# Mutations in a nanobody designed against a Duganella Hpt domain protein

Target, an Hpt domain protein from Duganella: MSHYRYQSIDPTVLMEAAGDHGTFITLSHTFLEHAPGLFSRLEQAFARRDYQAIAASSHALKGMAMLIGAATFSSELQRHESAARQGCALDAAQAELAPLLALVMREVTQSIVRAVPQN

Starting nanobody (VHH), numbered sequentially: QVQLVESGGGLVQAGGSLRLSCAASGSIFYIDIMGWYRQAPGKQREVVATSSNRDGIYYADSVKGRFTISRDNDKNTVDLQMNNLKPEDTADYYCRAFVFDQNGALALYWGQGTQVTVSS

All structures and binding effects described here are computational predictions, not experimental measurements.

## CDR2 and the target helix around Thr26

Trial 1 changes the binder's Arg54 to Gln and Asp55 to Met, both in CDR2. Arg54 rests against the target's His29 and forms a salt bridge with its Glu33, while Asp55 hydrogen-bonds to its Thr26. There is reason to expect that the pair makes binding much weaker, so the starting design remains the parent sequence, the best so far. The variant has no reliable modelled placement, and the effects of the two mutations cannot be separated.

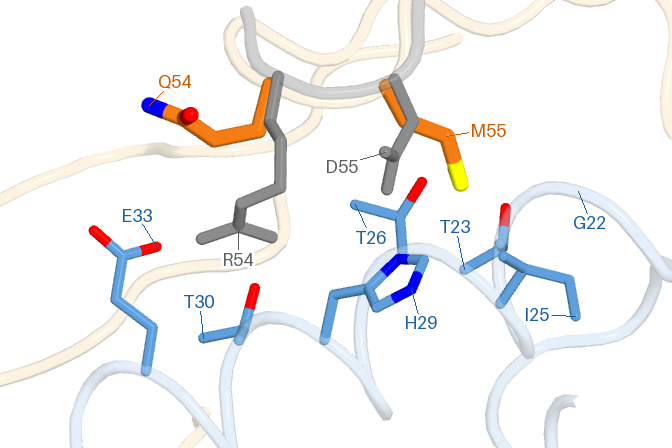
Arg54 to Gln and Asp55 to Met, overlaid on the earlier design's pose near the target's Thr26, His29 and Glu33, with old side chains gray, new ones orange and target residues blue. Here and below, any dashes link polar atoms that lie close in one sampled model; the discussion ignores those that don't recur across predictions.

Trial 2 changes only the binder's Arg54 to Gly, removing the side chain that meets the target's His29 and Glu33. As long as this mutation is included, the binder is predicted to fall far short of the parent sequence, which is retained. The binding geometry is again uncertain. The salt bridge is necessarily lost, but glycine also frees the backbone, so the cost may lie in a less ordered CDR2.

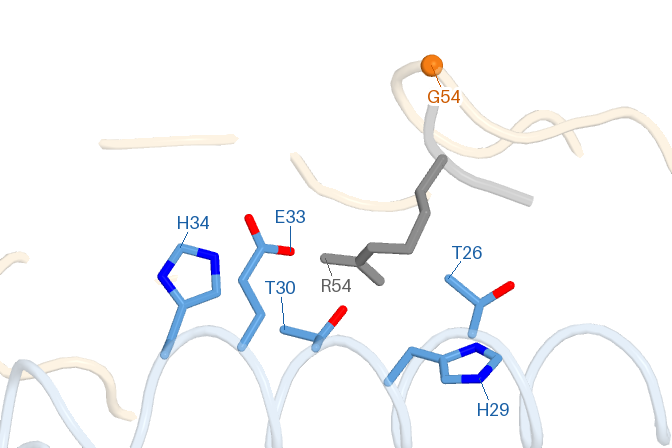
Arg54 to Gly, overlaid on the earlier design's pose beside the target's His29 and Glu33.

Trial 3 changes the binder's Tyr58 to Asp, at a CDR2 position with no consistent target contact. Compared with the parent sequence, the variant's predicted binding is judged equivalent, and the mutation is set aside. Asp58 makes no lasting contact either, which probably explains the tolerance. Elsewhere, the binder's Asp32 stops packing against the target's Thr30.

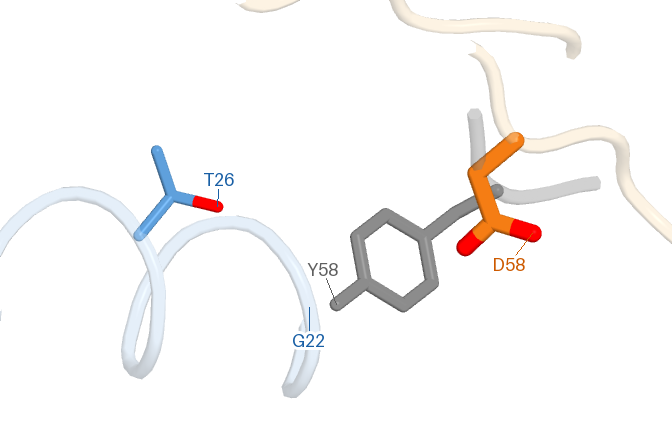
Tyr58 to Asp, shown with the target's Gly22 and Thr26.

Trial 4 combines the binder mutations Ser52 to Thr and Tyr58 to Leu in CDR2 with Phe100 to Thr in CDR3. Ser52 only grazes the target's Thr26 and Tyr58 has no regular partner, whereas Phe100 lies against the target's Thr30, His34 and Met64. If we introduce all three, we can expect far looser binding, and the parent sequence stands. No dependable complex emerges. Loss of the Phe100 ring is a plausible cause, although this trial does not isolate it.

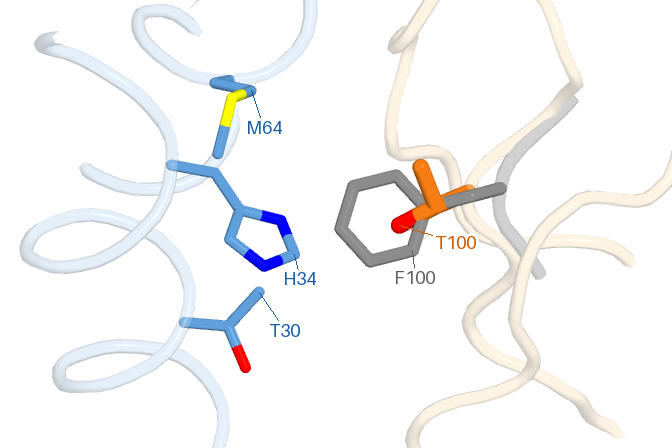
Phe100 to Thr, shown with the target's Thr30, His34 and Met64.

Trial 5 changes the binder's Ser52 to Ala, at the position that brushes the target's Thr26. There is reason to expect that this makes binding weaker, and it is not kept. The variant cannot be placed with confidence. Alanine lacks the serine hydroxyl, so a polar group may be useful here, either toward the target or within the loop.

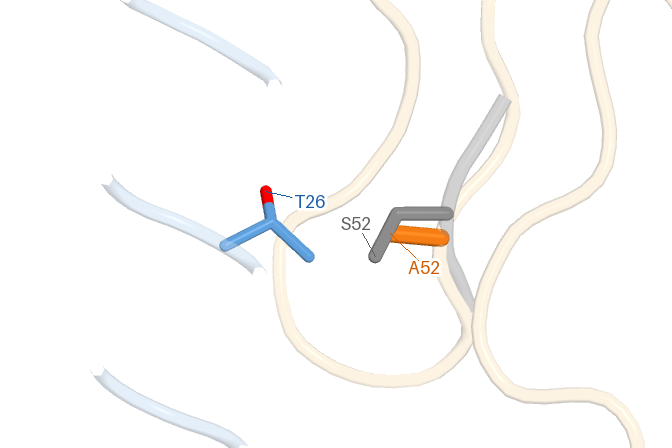
Ser52 to Ala, beside the target's Thr26.

Trial 6 changes the binder's Asp55 to His, replacing a hydrogen-bond partner of the target's Thr26. With this mutation included, the binder is predicted to track the parent sequence closely, and Asp55 stays. His55 leans on the target's Thr26 and His29, and the binder's Tyr58 gains contact with the target's Asp20. However, the binder's Arg54 leaves His29, and its Arg96 loses a salt bridge to Asp20 and a hydrogen bond to the target's Thr23. Gains and losses appear to cancel.

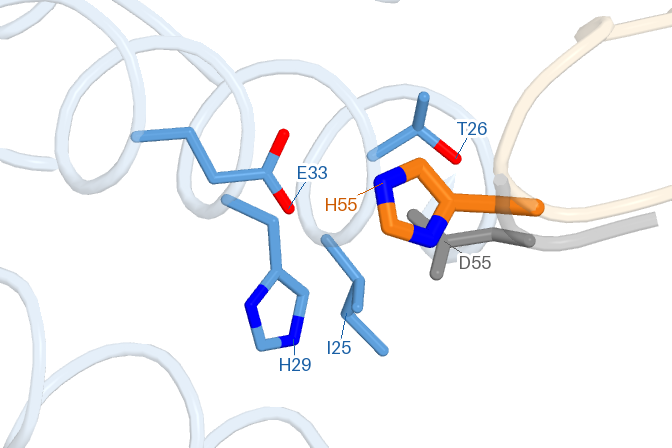
Asp55 to His, shown with the target's Ile25, Thr26, His29 and Glu33.

## Loop contacts around the target's Thr23 and Ala60

Trial 7 changes the binder's Gly104 to Leu in CDR3, where the glycine lightly touches the target's Leu38, Ala60 and Met64. Against the parent sequence, its predicted binding is judged worse, and the mutation is dropped. The model offers no trustworthy arrangement of the complex. A branched, nonpolar side chain may fit poorly at this spot, close to the target's charged Arg41.

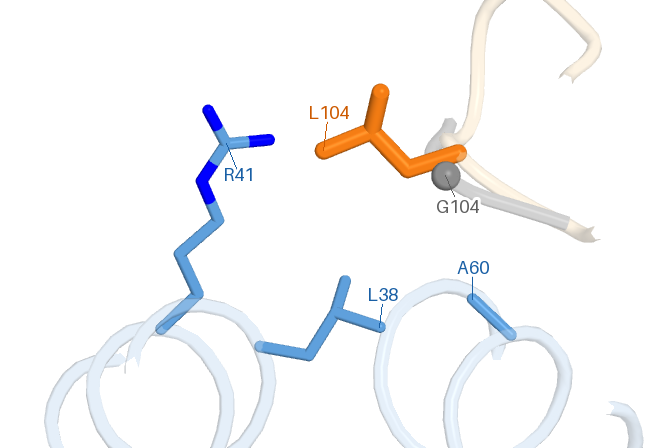
Gly104 to Leu, shown with the target's Leu38, Arg41 and Ala60.

Trial 8 changes the binder's Ser52 to His, at the CDR2 site that just reaches the target's Thr26. If we introduce it, the prediction is much tighter binding, and the variant becomes the parent sequence. His52 packs against the target's Gly22, Thr23 and Thr26 and hydrogen-bonds to Thr26. The imidazole ring probably spans a gap that serine and alanine leave open. Glycine's lack of a side chain leaves room on the target helix for a flat ring, while the threonine hydroxyl offers a polar partner.

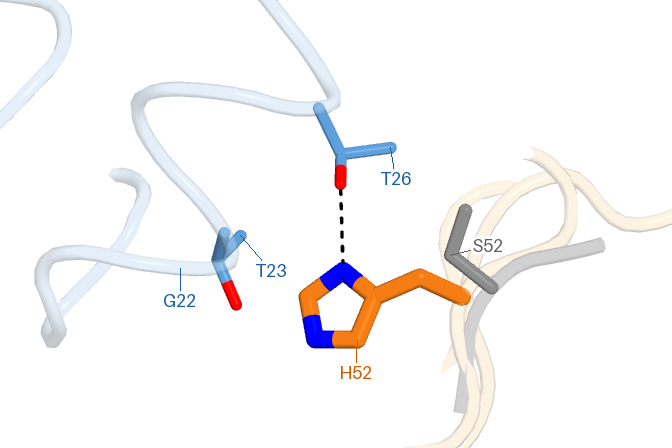
Ser52 to His, shown with the target's Gly22, Thr23 and Thr26.

Trial 9 changes the binder's Phe98 to Ile in CDR3, where the ring contacts the target's Thr23 and Leu27. There is reason to expect that this makes binding much weaker, so Phe98 is retained. Ile98 reaches only Leu27. The binder's Leu108 picks up the target's Ala17 and Leu67, but the binder's Asp32, Ile33 and His52 lose packing with the target's Thr30, Thr23 and Gly22, respectively. Hydrophobicity alone seems insufficient: a broad ring may be needed to seat the neighboring loops.

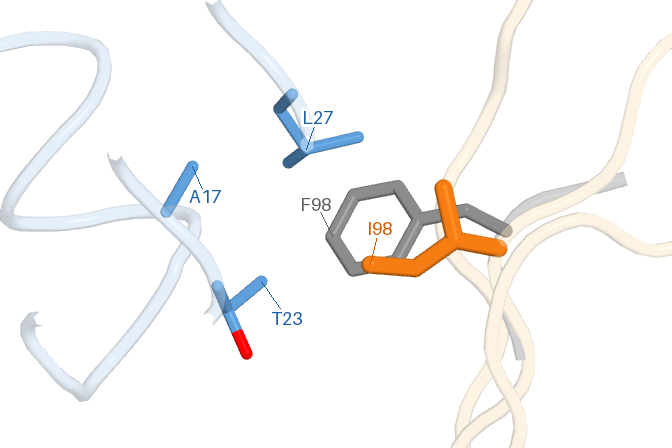
Phe98 to Ile, shown with the target's Ala17, Thr23 and Leu27.

Trial 10 changes the binder's Ala105 to Pro, at a CDR3 position that sits against the target's Ala60. As long as the proline is present, the binder is expected to underperform the parent sequence by a wide margin, and the mutation is discarded. Its orientation on the target is unresolved. Proline adds bulk and restricts the backbone, either of which could disturb a close approach to the helix.

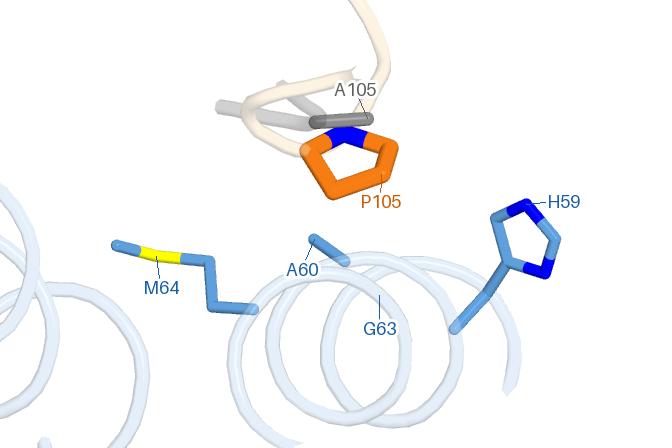
Ala105 to Pro, shown with the target's His59, Ala60, Gly63 and Met64.

Trial 11 changes the same binder residue, Ala105, to Ile, again opposite the target's Ala60. Predicted binding is judged far worse than that of the parent sequence, which keeps its alanine. Ile105 still meets Ala60 and gains no other partner, so the contacts alone do not explain the drop. Together with the proline result, it suggests that there is room only for a small residue.

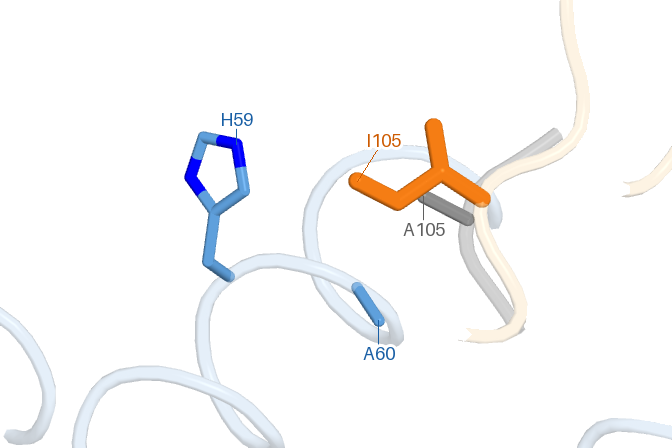
Ala105 to Ile, beside the target's His59 and Ala60.

Trial 12 changes the binder's Asn103 to Thr in CDR3. In the current parent sequence, Asn103 skims the target's Leu38, Arg41 and Ala60. If we introduce threonine, we can expect looser binding, so it is not adopted. Thr103 keeps only faint contact with Arg41 and Ala60, while the binder's Leu106 settles against the target's Met64. These small shifts explain little; asparagine may better support the turn of the loop.

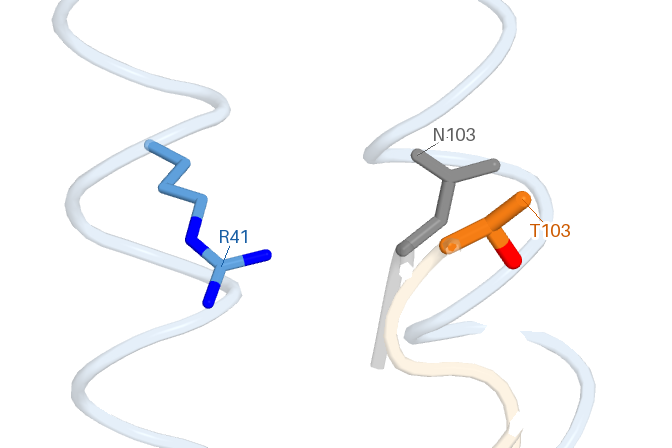
Asn103 to Thr, beside the target's Arg41.

## The target surface near Glu33 and His34

Trial 13 combines the binder mutations Tyr30 to Ser in CDR1 with Arg54 to Val and Asp55 to Gly in CDR2. Tyr30 packs against and hydrogen-bonds to the target's His34. Arg54 contacts the target's His29 and pairs with its Glu33, and Asp55 hydrogen-bonds to its Thr26. There is reason to expect that the combination makes binding much weaker, and the parent sequence is unchanged. No credible pose results. Several contacts and the flexibility of CDR2 are altered together, so no single mutation can be blamed.

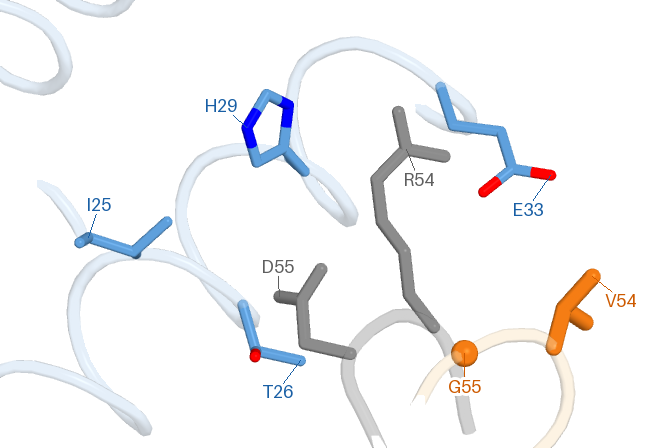
Arg54 to Val and Asp55 to Gly, shown with the target's Thr26, His29 and Glu33.

Trial 14 changes the binder's Phe100 to Asn, replacing the CDR3 ring that covers the target's Thr30 and His34. With this mutation, the binder is predicted to lag far behind the parent sequence, and Phe100 stays. Asn100 hardly reaches either residue. The binder's Leu106 moves onto Thr30 as its Asp32 stops packing there, its Tyr37 loses a hydrogen bond to the target's Asp20, and its His52 leaves the target's Gly22. A small polar side chain apparently cannot replace the ring, consistent with trial 4.

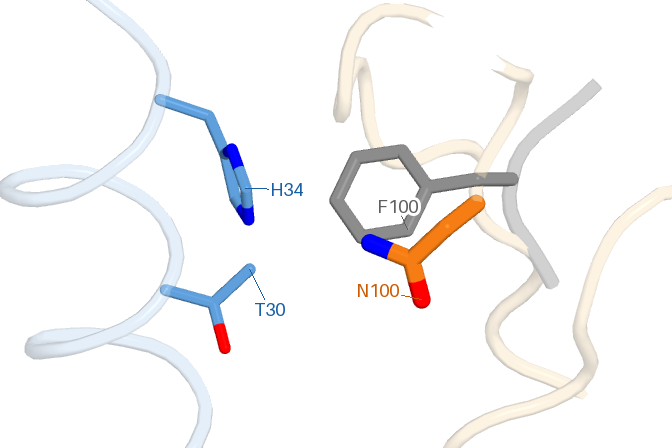
Phe100 to Asn, shown with the target's Thr30 and His34.

Trial 15 changes the binder's Arg54 to Asn, removing the arginine that lies along the target's His29 and Glu33 and forms a salt bridge with the latter. The variant's predicted binding is judged better, and it becomes the parent sequence. Asn54 has no persistent target contact, so contacts do not account for the gain. The salt bridge is evidently dispensable, at least with His52 present. Asparagine may favor a useful loop shape that glycine does not hold, although trial 2 used a different parent sequence.

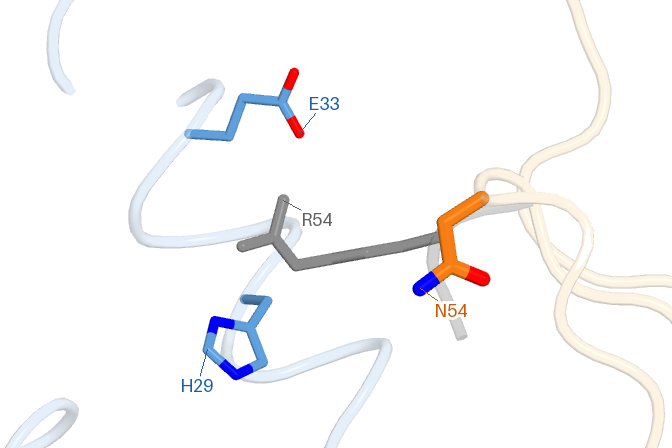
Arg54 to Asn, shown with the target's His29 and Glu33.

## The flanks of CDR2 and CDR3

Trial 16 changes the binder's Gly104 to Asp, where the glycine makes glancing contact with the target's Leu38, Arg41, Ala60 and Met64. If we introduce it, predicted binding holds steady, and the parent sequence keeps glycine. Asp104 packs against Leu38 and forms a salt bridge with Arg41. That pairing may explain why aspartate is tolerated where leucine is not, while the cost of shedding water and restricting the loop could cancel any benefit.

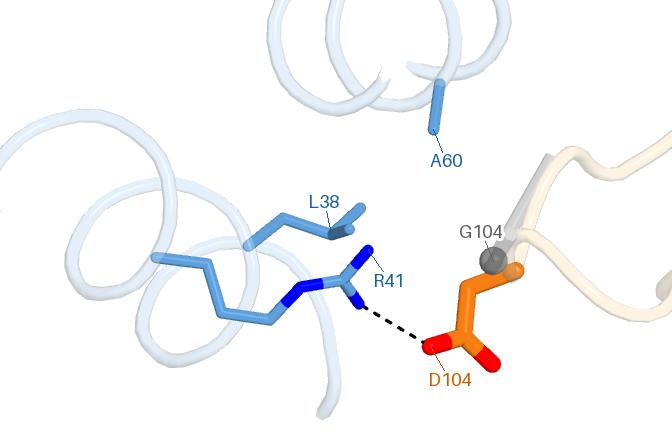
Gly104 to Asp, shown with the target's Leu38, Arg41 and Ala60.

Trial 17 combines the binder mutations Gly56 to Arg and Tyr58 to Asp in CDR2 with Leu108 to Glu in CDR3. The first two positions have no stable target contact, and Leu108 grazes the target's Ala17. There is reason to expect that the set makes binding stronger, and all three enter the parent sequence. The new contacts are marginal: Arg56 with the target's Gly22 and Ile25, Asp58 with Gly22, and Glu108 with Ala17. They do not explain the gain or single out a cause, and Tyr58 to Asp alone is neutral in an earlier parent sequence.

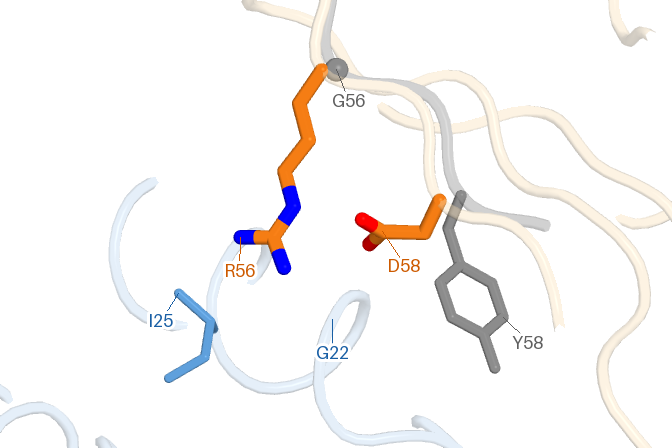
Gly56 to Arg and Tyr58 to Asp, shown with the target's Gly22 and Ile25.

Trial 18 changes the binder's Asp58 to Ser and Leu106 to Tyr. Asp58 brushes the target's Gly22, and Leu106, in CDR3, lies loosely near its Leu27, Thr30 and Leu67. With both included, the binder is predicted to do far worse than the parent sequence, and neither is kept. Ser58 loses touch with the target, while Tyr106 packs against all three neighbors. The binder's His52 gains the target's Thr23, and its Arg56 hydrogen-bonds to Thr26 and the Gly22 backbone. However, the binder's Ile33 leaves Thr23 and its Ala105 leaves the target's Ala60. Tyrosine may wedge CDR3 away, but its effect is not isolated.

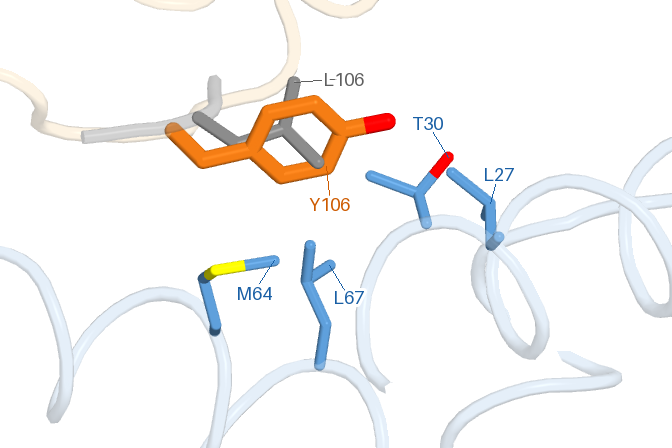
Leu106 to Tyr, shown with the target's Leu27, Thr30, Met64 and Leu67.

Trial 19 changes the binder's Asn53 to Pro in CDR2 and Phe98 to Trp in CDR3. Asn53 lightly touches the target's Thr26 and Thr30, and Phe98 rests on its Thr23 and Leu27. Predicted binding is judged better than that of the parent sequence, and both mutations are adopted. Pro53 packs against Thr26, and Trp98 keeps Leu27 while trading Thr23 for the target's Leu67. The binder's Arg56 gains hydrogen bonds to Thr26 and the target's Gly22 backbone. Proline may stiffen CDR2 and the larger ring may bridge the two leucines, but their contributions cannot be separated.

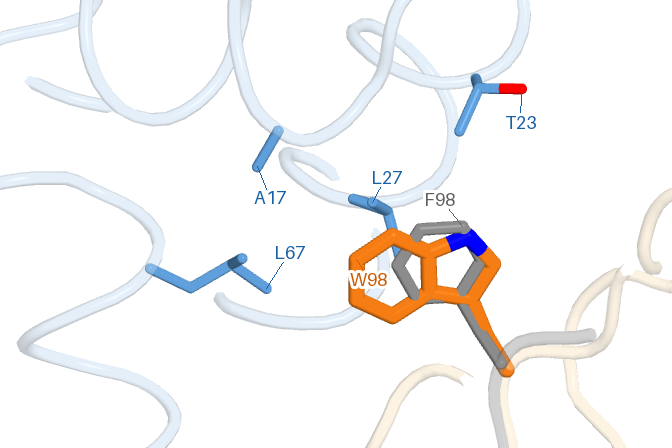
Phe98 to Trp, shown with the target's Ala17, Thr23, Leu27 and Leu67.

## What the target wants from a binder

The best design overall comes from trial 19 and carries Ser52 to His, Asn53 to Pro, Arg54 to Asn, Gly56 to Arg, Tyr58 to Asp, Phe98 to Trp and Leu108 to Glu. It is predicted to bind far better than the starting nanobody, with a confidently modelled interface.

Final sequence: QVQLVESGGGLVQAGGSLRLSCAASGSIFYIDIMGWYRQAPGKQREVVATSHPNDRIDYADSVKGRFTISRDNDKNTVDLQMNNLKPEDTADYYCRAWVFDQNGALAEYWGQGTQVTVSS

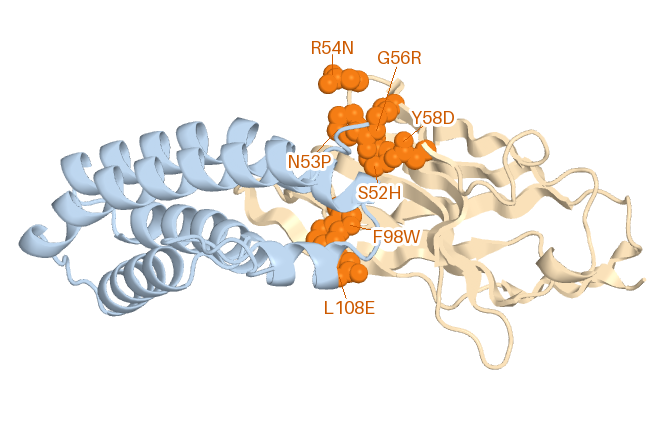
The whole final complex, with the target pale blue, the binder pale orange and side chains that differ from the start as orange spheres.

The predictions favor close coverage of the target helix from Gly22 to His34. A polar ring at binder position 52, packing against and hydrogen-bonding to the target's Thr26, gives the largest gain traceable to one mutation. The binder's Pro53 and Arg56 also meet Thr26, though neither is tested alone, and position 54 does well with asparagine despite making no contact. In CDR3, the predictions favor aromatic side chains at 98, over the target's Leu27 and Leu67, and at 100, over its Thr30 and His34. They also favor a small residue at 105 against the target's Ala60, and asparagine at 103, whose backbone hydrogen-bonds to the target's Arg41.

Other modelled contacts come from binder residues that are never mutated. Asp32 hydrogen-bonds to the target's Thr30, and Ile33 packs against its Thr23, Thr26 and Leu27. The framework residues Tyr37 and Val47 meet the target's loop residue Asp20, and Arg96 hydrogen-bonds to the backbone of its Ala17 and Ala18.

The predictions disfavor giving up the rings at binder positions 98 and 100, as well as alanine at 52, glycine at 54, threonine at 103, leucine at 104, and proline or isoleucine at 105. They favor a close fit of the loops over salt bridges at the rim, since adding one to the target's Arg41 brings no predicted gain and the best design does without the one to its Glu33.